# Nanobody substitutions against the damage-inducible protein DinB

Target, DinB from Planctomycetota (possibly one domain of the protein): MDSITLIRETHCWMRWLTGRTLDAASALPDADFRREFPIGSGSVHGTLTHLLGAERIWMNAIHGNATAVMASTEEFPSIDSIRNGWPVIRGAWDTYLSQLTDDECSRVIMRVRDGKEVRQLVRDIVVQLPTHALYHNAQMSFMFRQMGHSLPDSSWILWRREQLAQTK

Starting nanobody (VHH), 118 residues: QVKLEESGGGLVQAGGSLRLSCAASGRTSSIILTGWFRQTPGKERELVAAISSRRGATHYADSVKGRFTISRDNAKSTVYLQMNSLKPEDTAVYYCAALLKKNMRAYWGPGTQVTVSS

Numbering runs sequentially along each chain and follows no antibody scheme. The site is mostly helical. On one side, the binder's CDR3 residue M104 lies against target R56, M59, N60 and H63, with CDR1 residue I32 also meeting H63. Target V88 is surrounded by binder F37, L99, A106 and W108, and framework E44 forms a salt bridge with target R83. Further along, binder L47, L33, H59 and A57 cover the target's stretch from G91 to Q99.

All structures and outcomes here are computed by structure prediction, with nothing measured in a laboratory. Each step is compared with the parent sequence, meaning the best design up to that point.

## Step 1: A57I

A57I, in CDR2, is predicted to be tolerated, with no clear gain or loss. Alanine and isoleucine both rest against target Q99, so the larger side chain finds room but no new partner. The starting design remains the parent sequence.

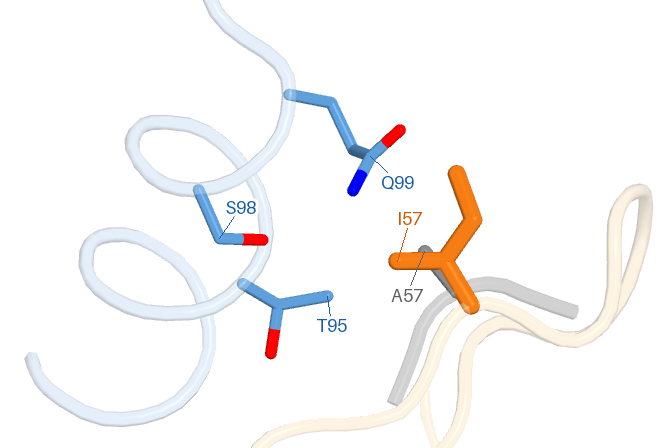
A57I near target T95, S98 and Q99, with the old side chain in gray, the new one in orange and target residues in blue. The close-ups each come from a single predicted structure, whose polar contacts are dashed; the discussion ignores those that don't recur across predictions.

## Step 2: K101I/N103E

The CDR3 pair K101I/N103E is computed to be favorable and is carried forward. Position 101 trades a backbone hydrogen bond to target N65 for packing against target H63, while position 103 stays peripheral. Binder K102 gains a backbone hydrogen bond to target N60 and contact with N65, although binder L47 and M104 lose target G91 and H63, respectively. The loop may be settling into a better fit, but this step cannot separate the two substitutions.

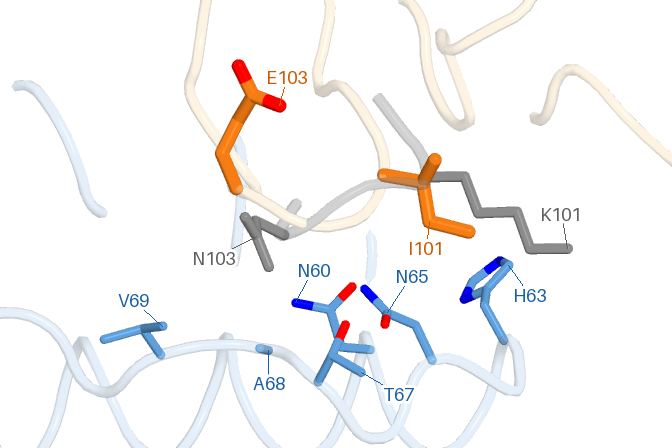
K101I/N103E with target N60, H63, N65, T67, A68 and V69.

## Step 3: K102E

With K102E in CDR3, predicted affinity is lower. The lysine residue makes a backbone hydrogen bond to target N60 and lies along N65, whereas glutamate only grazes N65. Since a backbone bond is lost, the charge reversal probably shifts the loop. K102 stays.

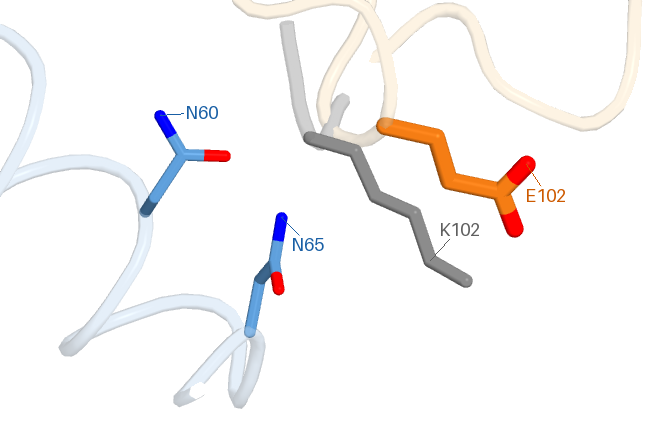
K102E beside target N60 and N65.

## Step 4: I101K

I101K, which restores the starting residue in CDR3, is expected to hurt. Packing against target H63 gives way to a hydrogen bond to its backbone, and binder W108 loses contact with target V88. Because binder E103 is unchanged, this isolates a benefit of isoleucine, plausibly its nonpolar fit against the histidine. The parent sequence keeps I101.

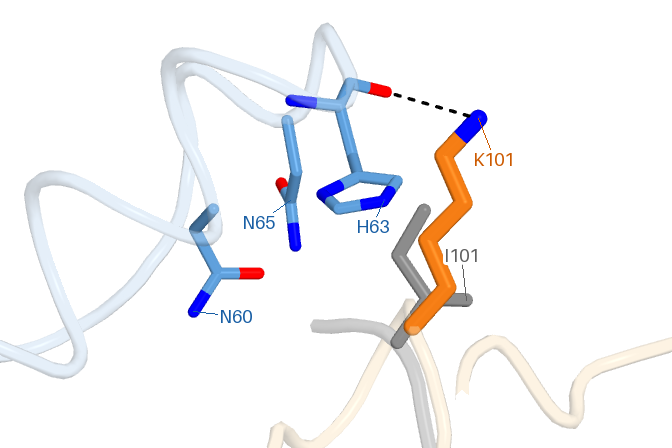
I101K with target N60, H63 and N65.

## Step 5: S52Y

The CDR2 variant S52Y is expected to be a weaker binder and is set aside. Serine scarcely reaches target T95, while tyrosine contacts target H63, T95 and Y96 and hydrogen-bonds to the backbone of A92. However, binder K102 loses its backbone bond to target N60. The bulky ring may gain its contacts at the expense of CDR3 placement.

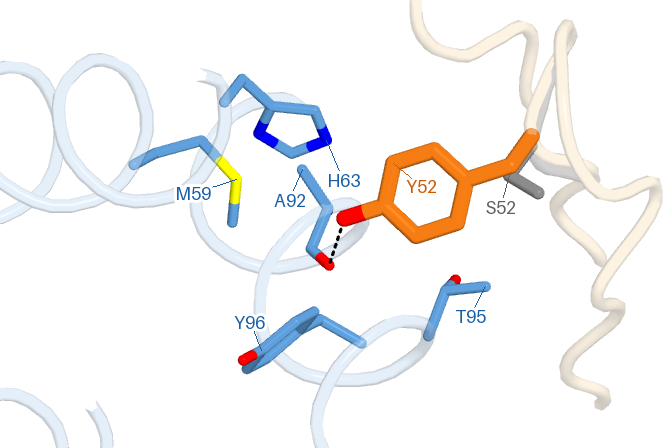
S52Y among target M59, H63, A92, T95 and Y96.

## Step 6: I101T/M104F

I101T/M104F, both in CDR3, is predicted to be severely damaging. In the parent sequence, I101 meets target H63 and M104 lies across target R56, M59 and N60. The variant cannot be placed reliably, so its contacts are unknown. A smaller, polar residue at 101 or a rigid ring replacing flexible methionine could each spoil the fit. Neither is kept.

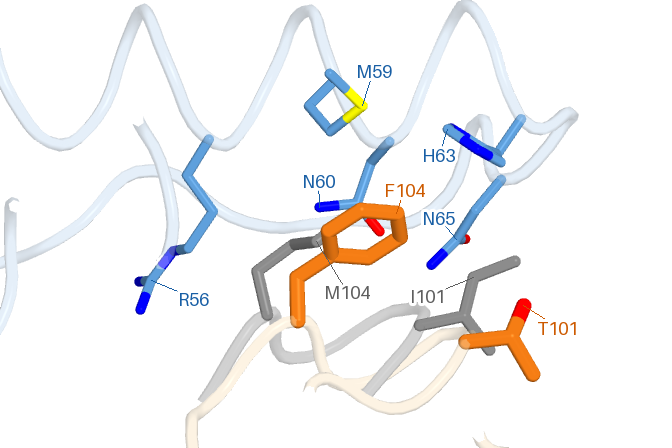
I101T/M104F with target R56, M59, N60, H63 and N65.

## Step 7: A106M

A106M in CDR3 is computed to be strongly unfavorable and is dropped. Alanine sits against target V88, and with methionine no dependable binding arrangement emerges. Several binder side chains already crowd that valine, so there is probably no space for a long one.

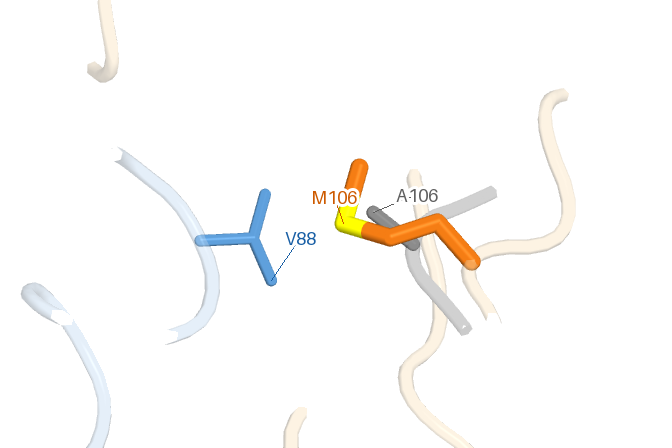
A106M next to target V88.

## Step 8: L99I/I101L

Predicted affinity is much lower with the CDR3 pair L99I/I101L. Binder L99 contacts target V88 and I89 in the parent sequence, and binder I101 contacts target H63, but the variant's placement is uncertain. Both substitutions preserve size and hydrophobicity, which suggests that branching matters at one or both positions. The parent sequence stands.

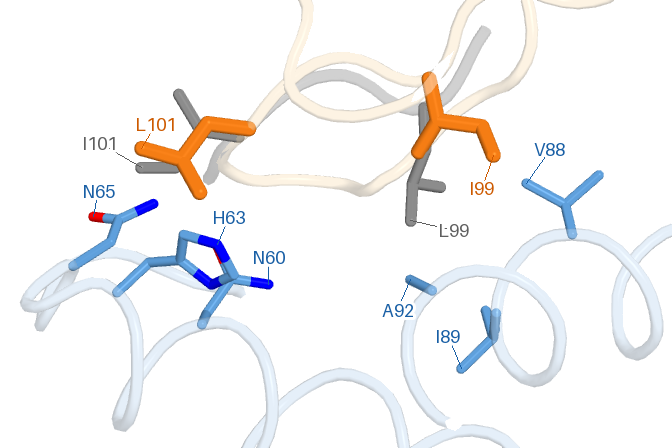
L99I/I101L with target N60, H63, N65, V88, I89 and A92.

## Step 9: A57I/A106S

A57I/A106S, spanning CDR2 and CDR3, is expected to give a much stronger binder and becomes the parent sequence. I57 reaches target T95 as well as Q99, S106 keeps the contact with target V88, and binder E103 gains a backbone hydrogen bond to target R56. Isoleucine may cover more of the helix, while serine seems small enough for its crowded position. A57I alone is neutral in step 1, but on a different parent sequence, so neither substitution can take sole credit.

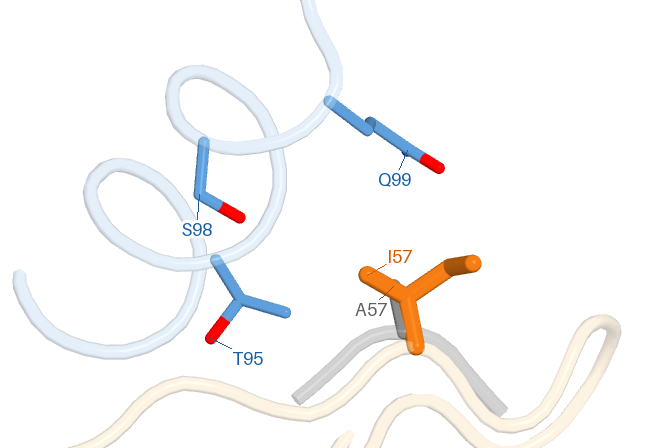
A57I with target T95, S98 and Q99.

## Step 10: H59D

H59D in CDR2 is expected to hurt badly. Histidine lies against target D94 and T95, and the aspartate variant has no trustworthy docked model. Repulsion from target D94 is a likely cause, along with loss of the ring's packing surface. H59 is retained.

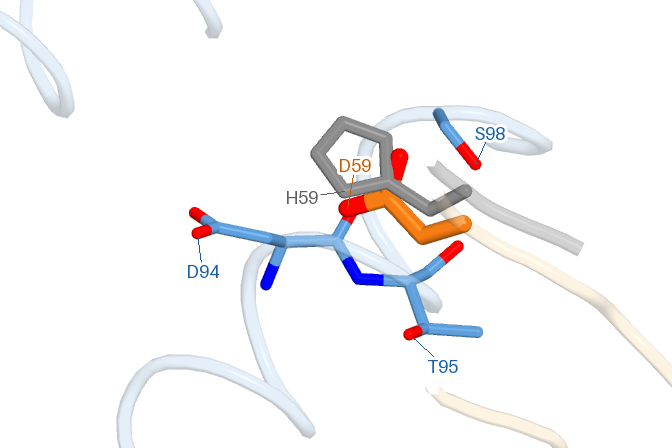
H59D near target D94, T95 and S98.

## Step 11: E103T

E103T in CDR3 is predicted to be advantageous and joins the parent sequence. Both residues make a backbone hydrogen bond to target R56, so the contacts do not explain the gain. An effect on loop conformation is possible.

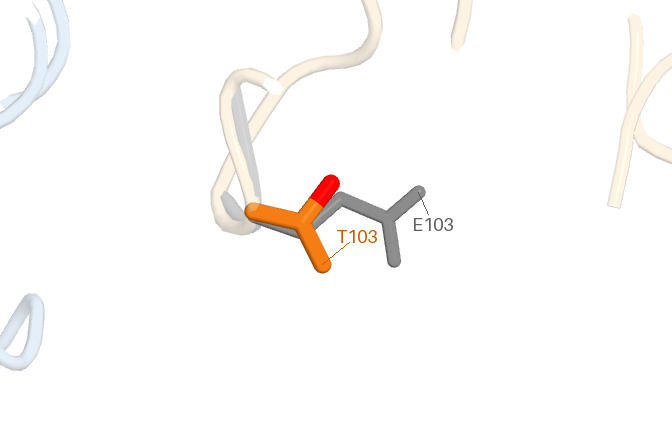
E103T, with no target residue close enough to be drawn.

## Step 12: I32K/S52N

The combination I32K/S52N, in CDR1 and CDR2, is computed to be highly unfavorable and is not adopted. Beforehand, I32 rests on target H63 and S52 just brushes target T95; afterward, the complex cannot be modelled with confidence. Putting a charge into a nonpolar contact may be costly, though the larger residue at 52 could also contribute.

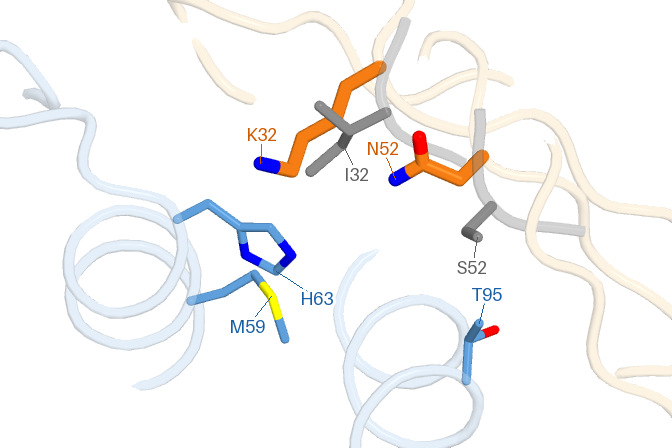
I32K/S52N with target M59, H63 and T95.

## Step 13: M104Y

M104Y in CDR3 is expected to yield a far weaker binder. Tyrosine keeps contact with target R56 and N60, adds A68 and makes a backbone hydrogen bond to R56. It gives up target M59, however, and binder I32 loses target H63. The ring apparently cannot follow methionine's path and may displace the binder locally. M104 stays.

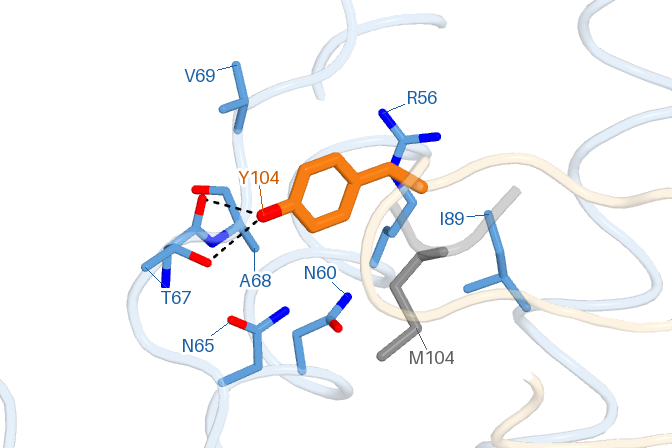
M104Y among target R56, N60, N65, T67, A68, V69 and I89.

## Step 14: I32L/R54I

I32L/R54I, in CDR1 and CDR2, leaves predicted affinity about the same. Leucine preserves the contact with target H63, which I54 also reaches, whereas R54 has no consistent partner. Binder W108 gains a hydrogen bond to the backbone of target N84, but binder I57 loses target T95. These changes may offset one another, and the parent sequence is unchanged.

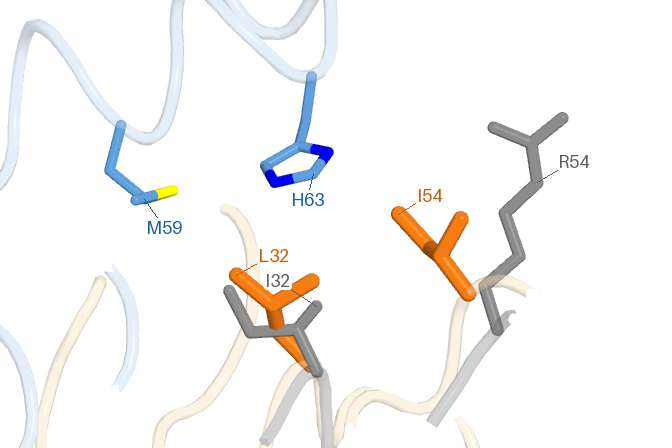
I32L/R54I beside target M59 and H63.

## Step 15: I32N/A98F

I32N/A98F, in CDR1 and CDR3, is predicted to be very damaging and is discarded. In the parent sequence, I32 contacts target H63 and A98 only skims target V88. The variant finds no reliable orientation. Asparagine may weaken the nonpolar contact, or phenylalanine may crowd the base of CDR3.

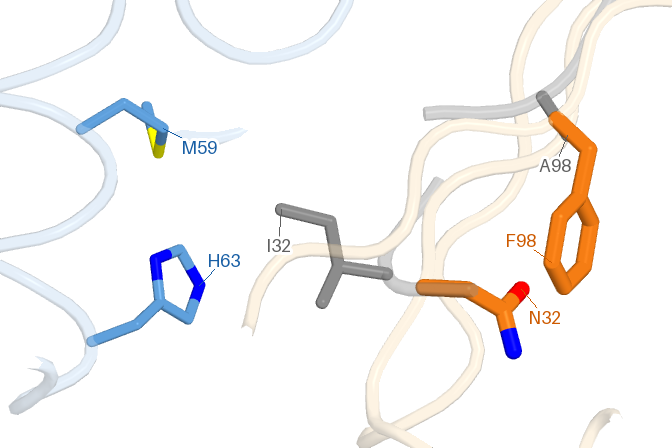
I32N/A98F with target M59 and H63.

## Step 16: L33G/S52T

With L33G/S52T in CDR1 and CDR2, predicted affinity is far lower. L33 spans target G91, A92 and T95, while S52 lies at the fringe of T95; the variant's own contacts cannot be established. Glycine removes a packing side chain and may loosen CDR1, but an effect of threonine cannot be excluded. Neither is carried forward.

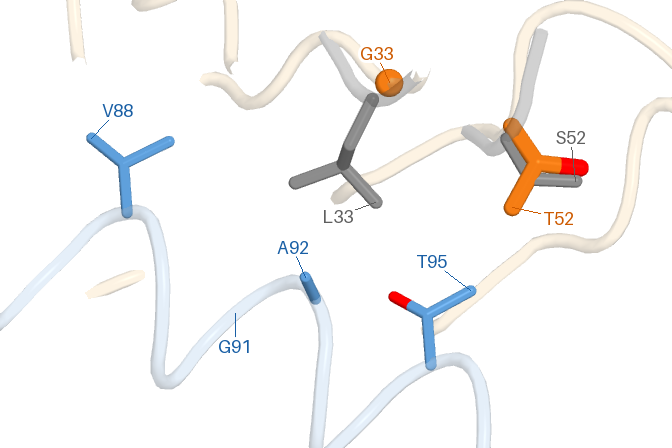
L33G/S52T laid onto the parent sequence's pose, with target V88, G91, A92 and T95.

## Step 17: L33S/T58N

L33S/T58N, also in CDR1 and CDR2, is computed to be strongly unfavorable and is rejected. It replaces the leucine covering target G91, A92 and T95 and a threonine in marginal contact with target S98, and no convincing complex results. Together with step 16, this suggests a need for nonpolar bulk at 33, although neither step changes that position alone.

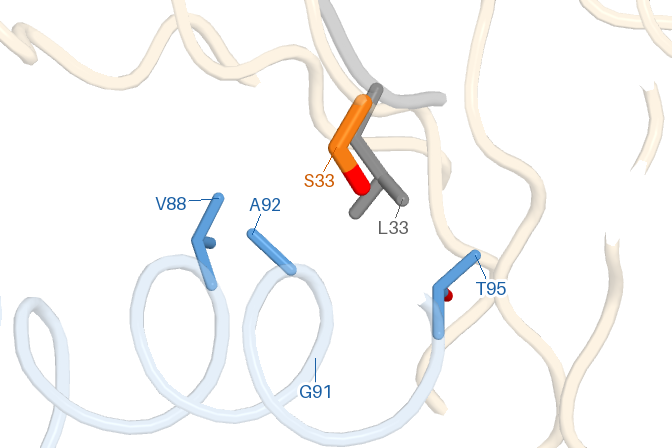
L33S near target V88, G91, A92 and T95.

## The resulting design: A57I/K101I/N103T/A106S

The best design overall is the one from step 11: QVKLEESGGGLVQAGGSLRLSCAASGRTSSIILTGWFRQTPGKERELVAAISSRRGITHYADSVKGRFTISRDNAKSTVYLQMNSLKPEDTAVYYCAALLIKTMRSYWGPGTQVTVSS

It combines the substitutions retained from steps 2, 9 and 11, has a confidently modelled interface, and is expected to be a much stronger binder than the starting nanobody.

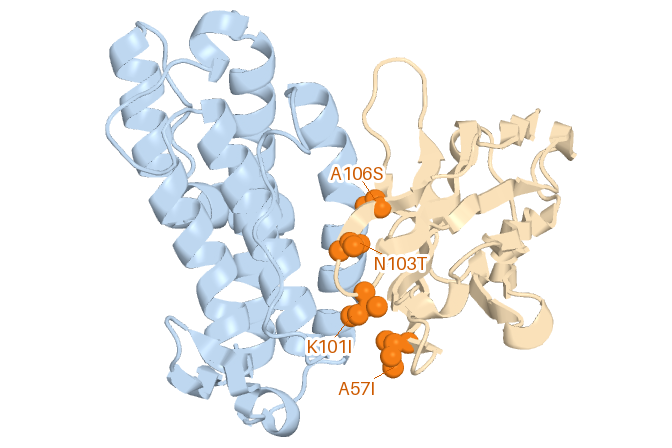
The whole final complex, with the target in pale blue, the binder in pale orange and side chains that differ from the start as orange spheres.

## What DinB wants from a binder

Around target P87, V88 and I89, the predictions favor a close-fitting, largely nonpolar cluster, supplied by binder F37, A97, L99 and W108, with a small residue at 106. Further along that helix, they favor binder leucine at 33 over target G91, A92 and T95, and histidine over aspartate at 59, beside target D94. Binder isoleucine at 57, reaching target T95 and Q99, is favored in combination with serine at 106.

At target H63, the predictions favor aliphatic side chains: isoleucine at binder 101 and isoleucine, or possibly leucine, at 32. Flexible methionine at binder 104 suits target R56, M59 and N60, while binder K102 and T103 supply backbone hydrogen bonds to target N60 and R56. Modelled salt bridges join binder E44 to target R83 and binder R105 to target E75, although R105 also lies near the like charge of target R56. Neither bridge is tested by substitution.

The predictions argue against tyrosine at binder 52 or 104, a long side chain at 106, lysine at 101, and acidic residues at 59 or 102. Paired substitutions also caution against polar residues at 32, small ones at 33, and altered branching at 99 and 101. Overall, they favor modest changes that preserve the fit of CDR3 over large side chains that add contacts while disturbing existing ones.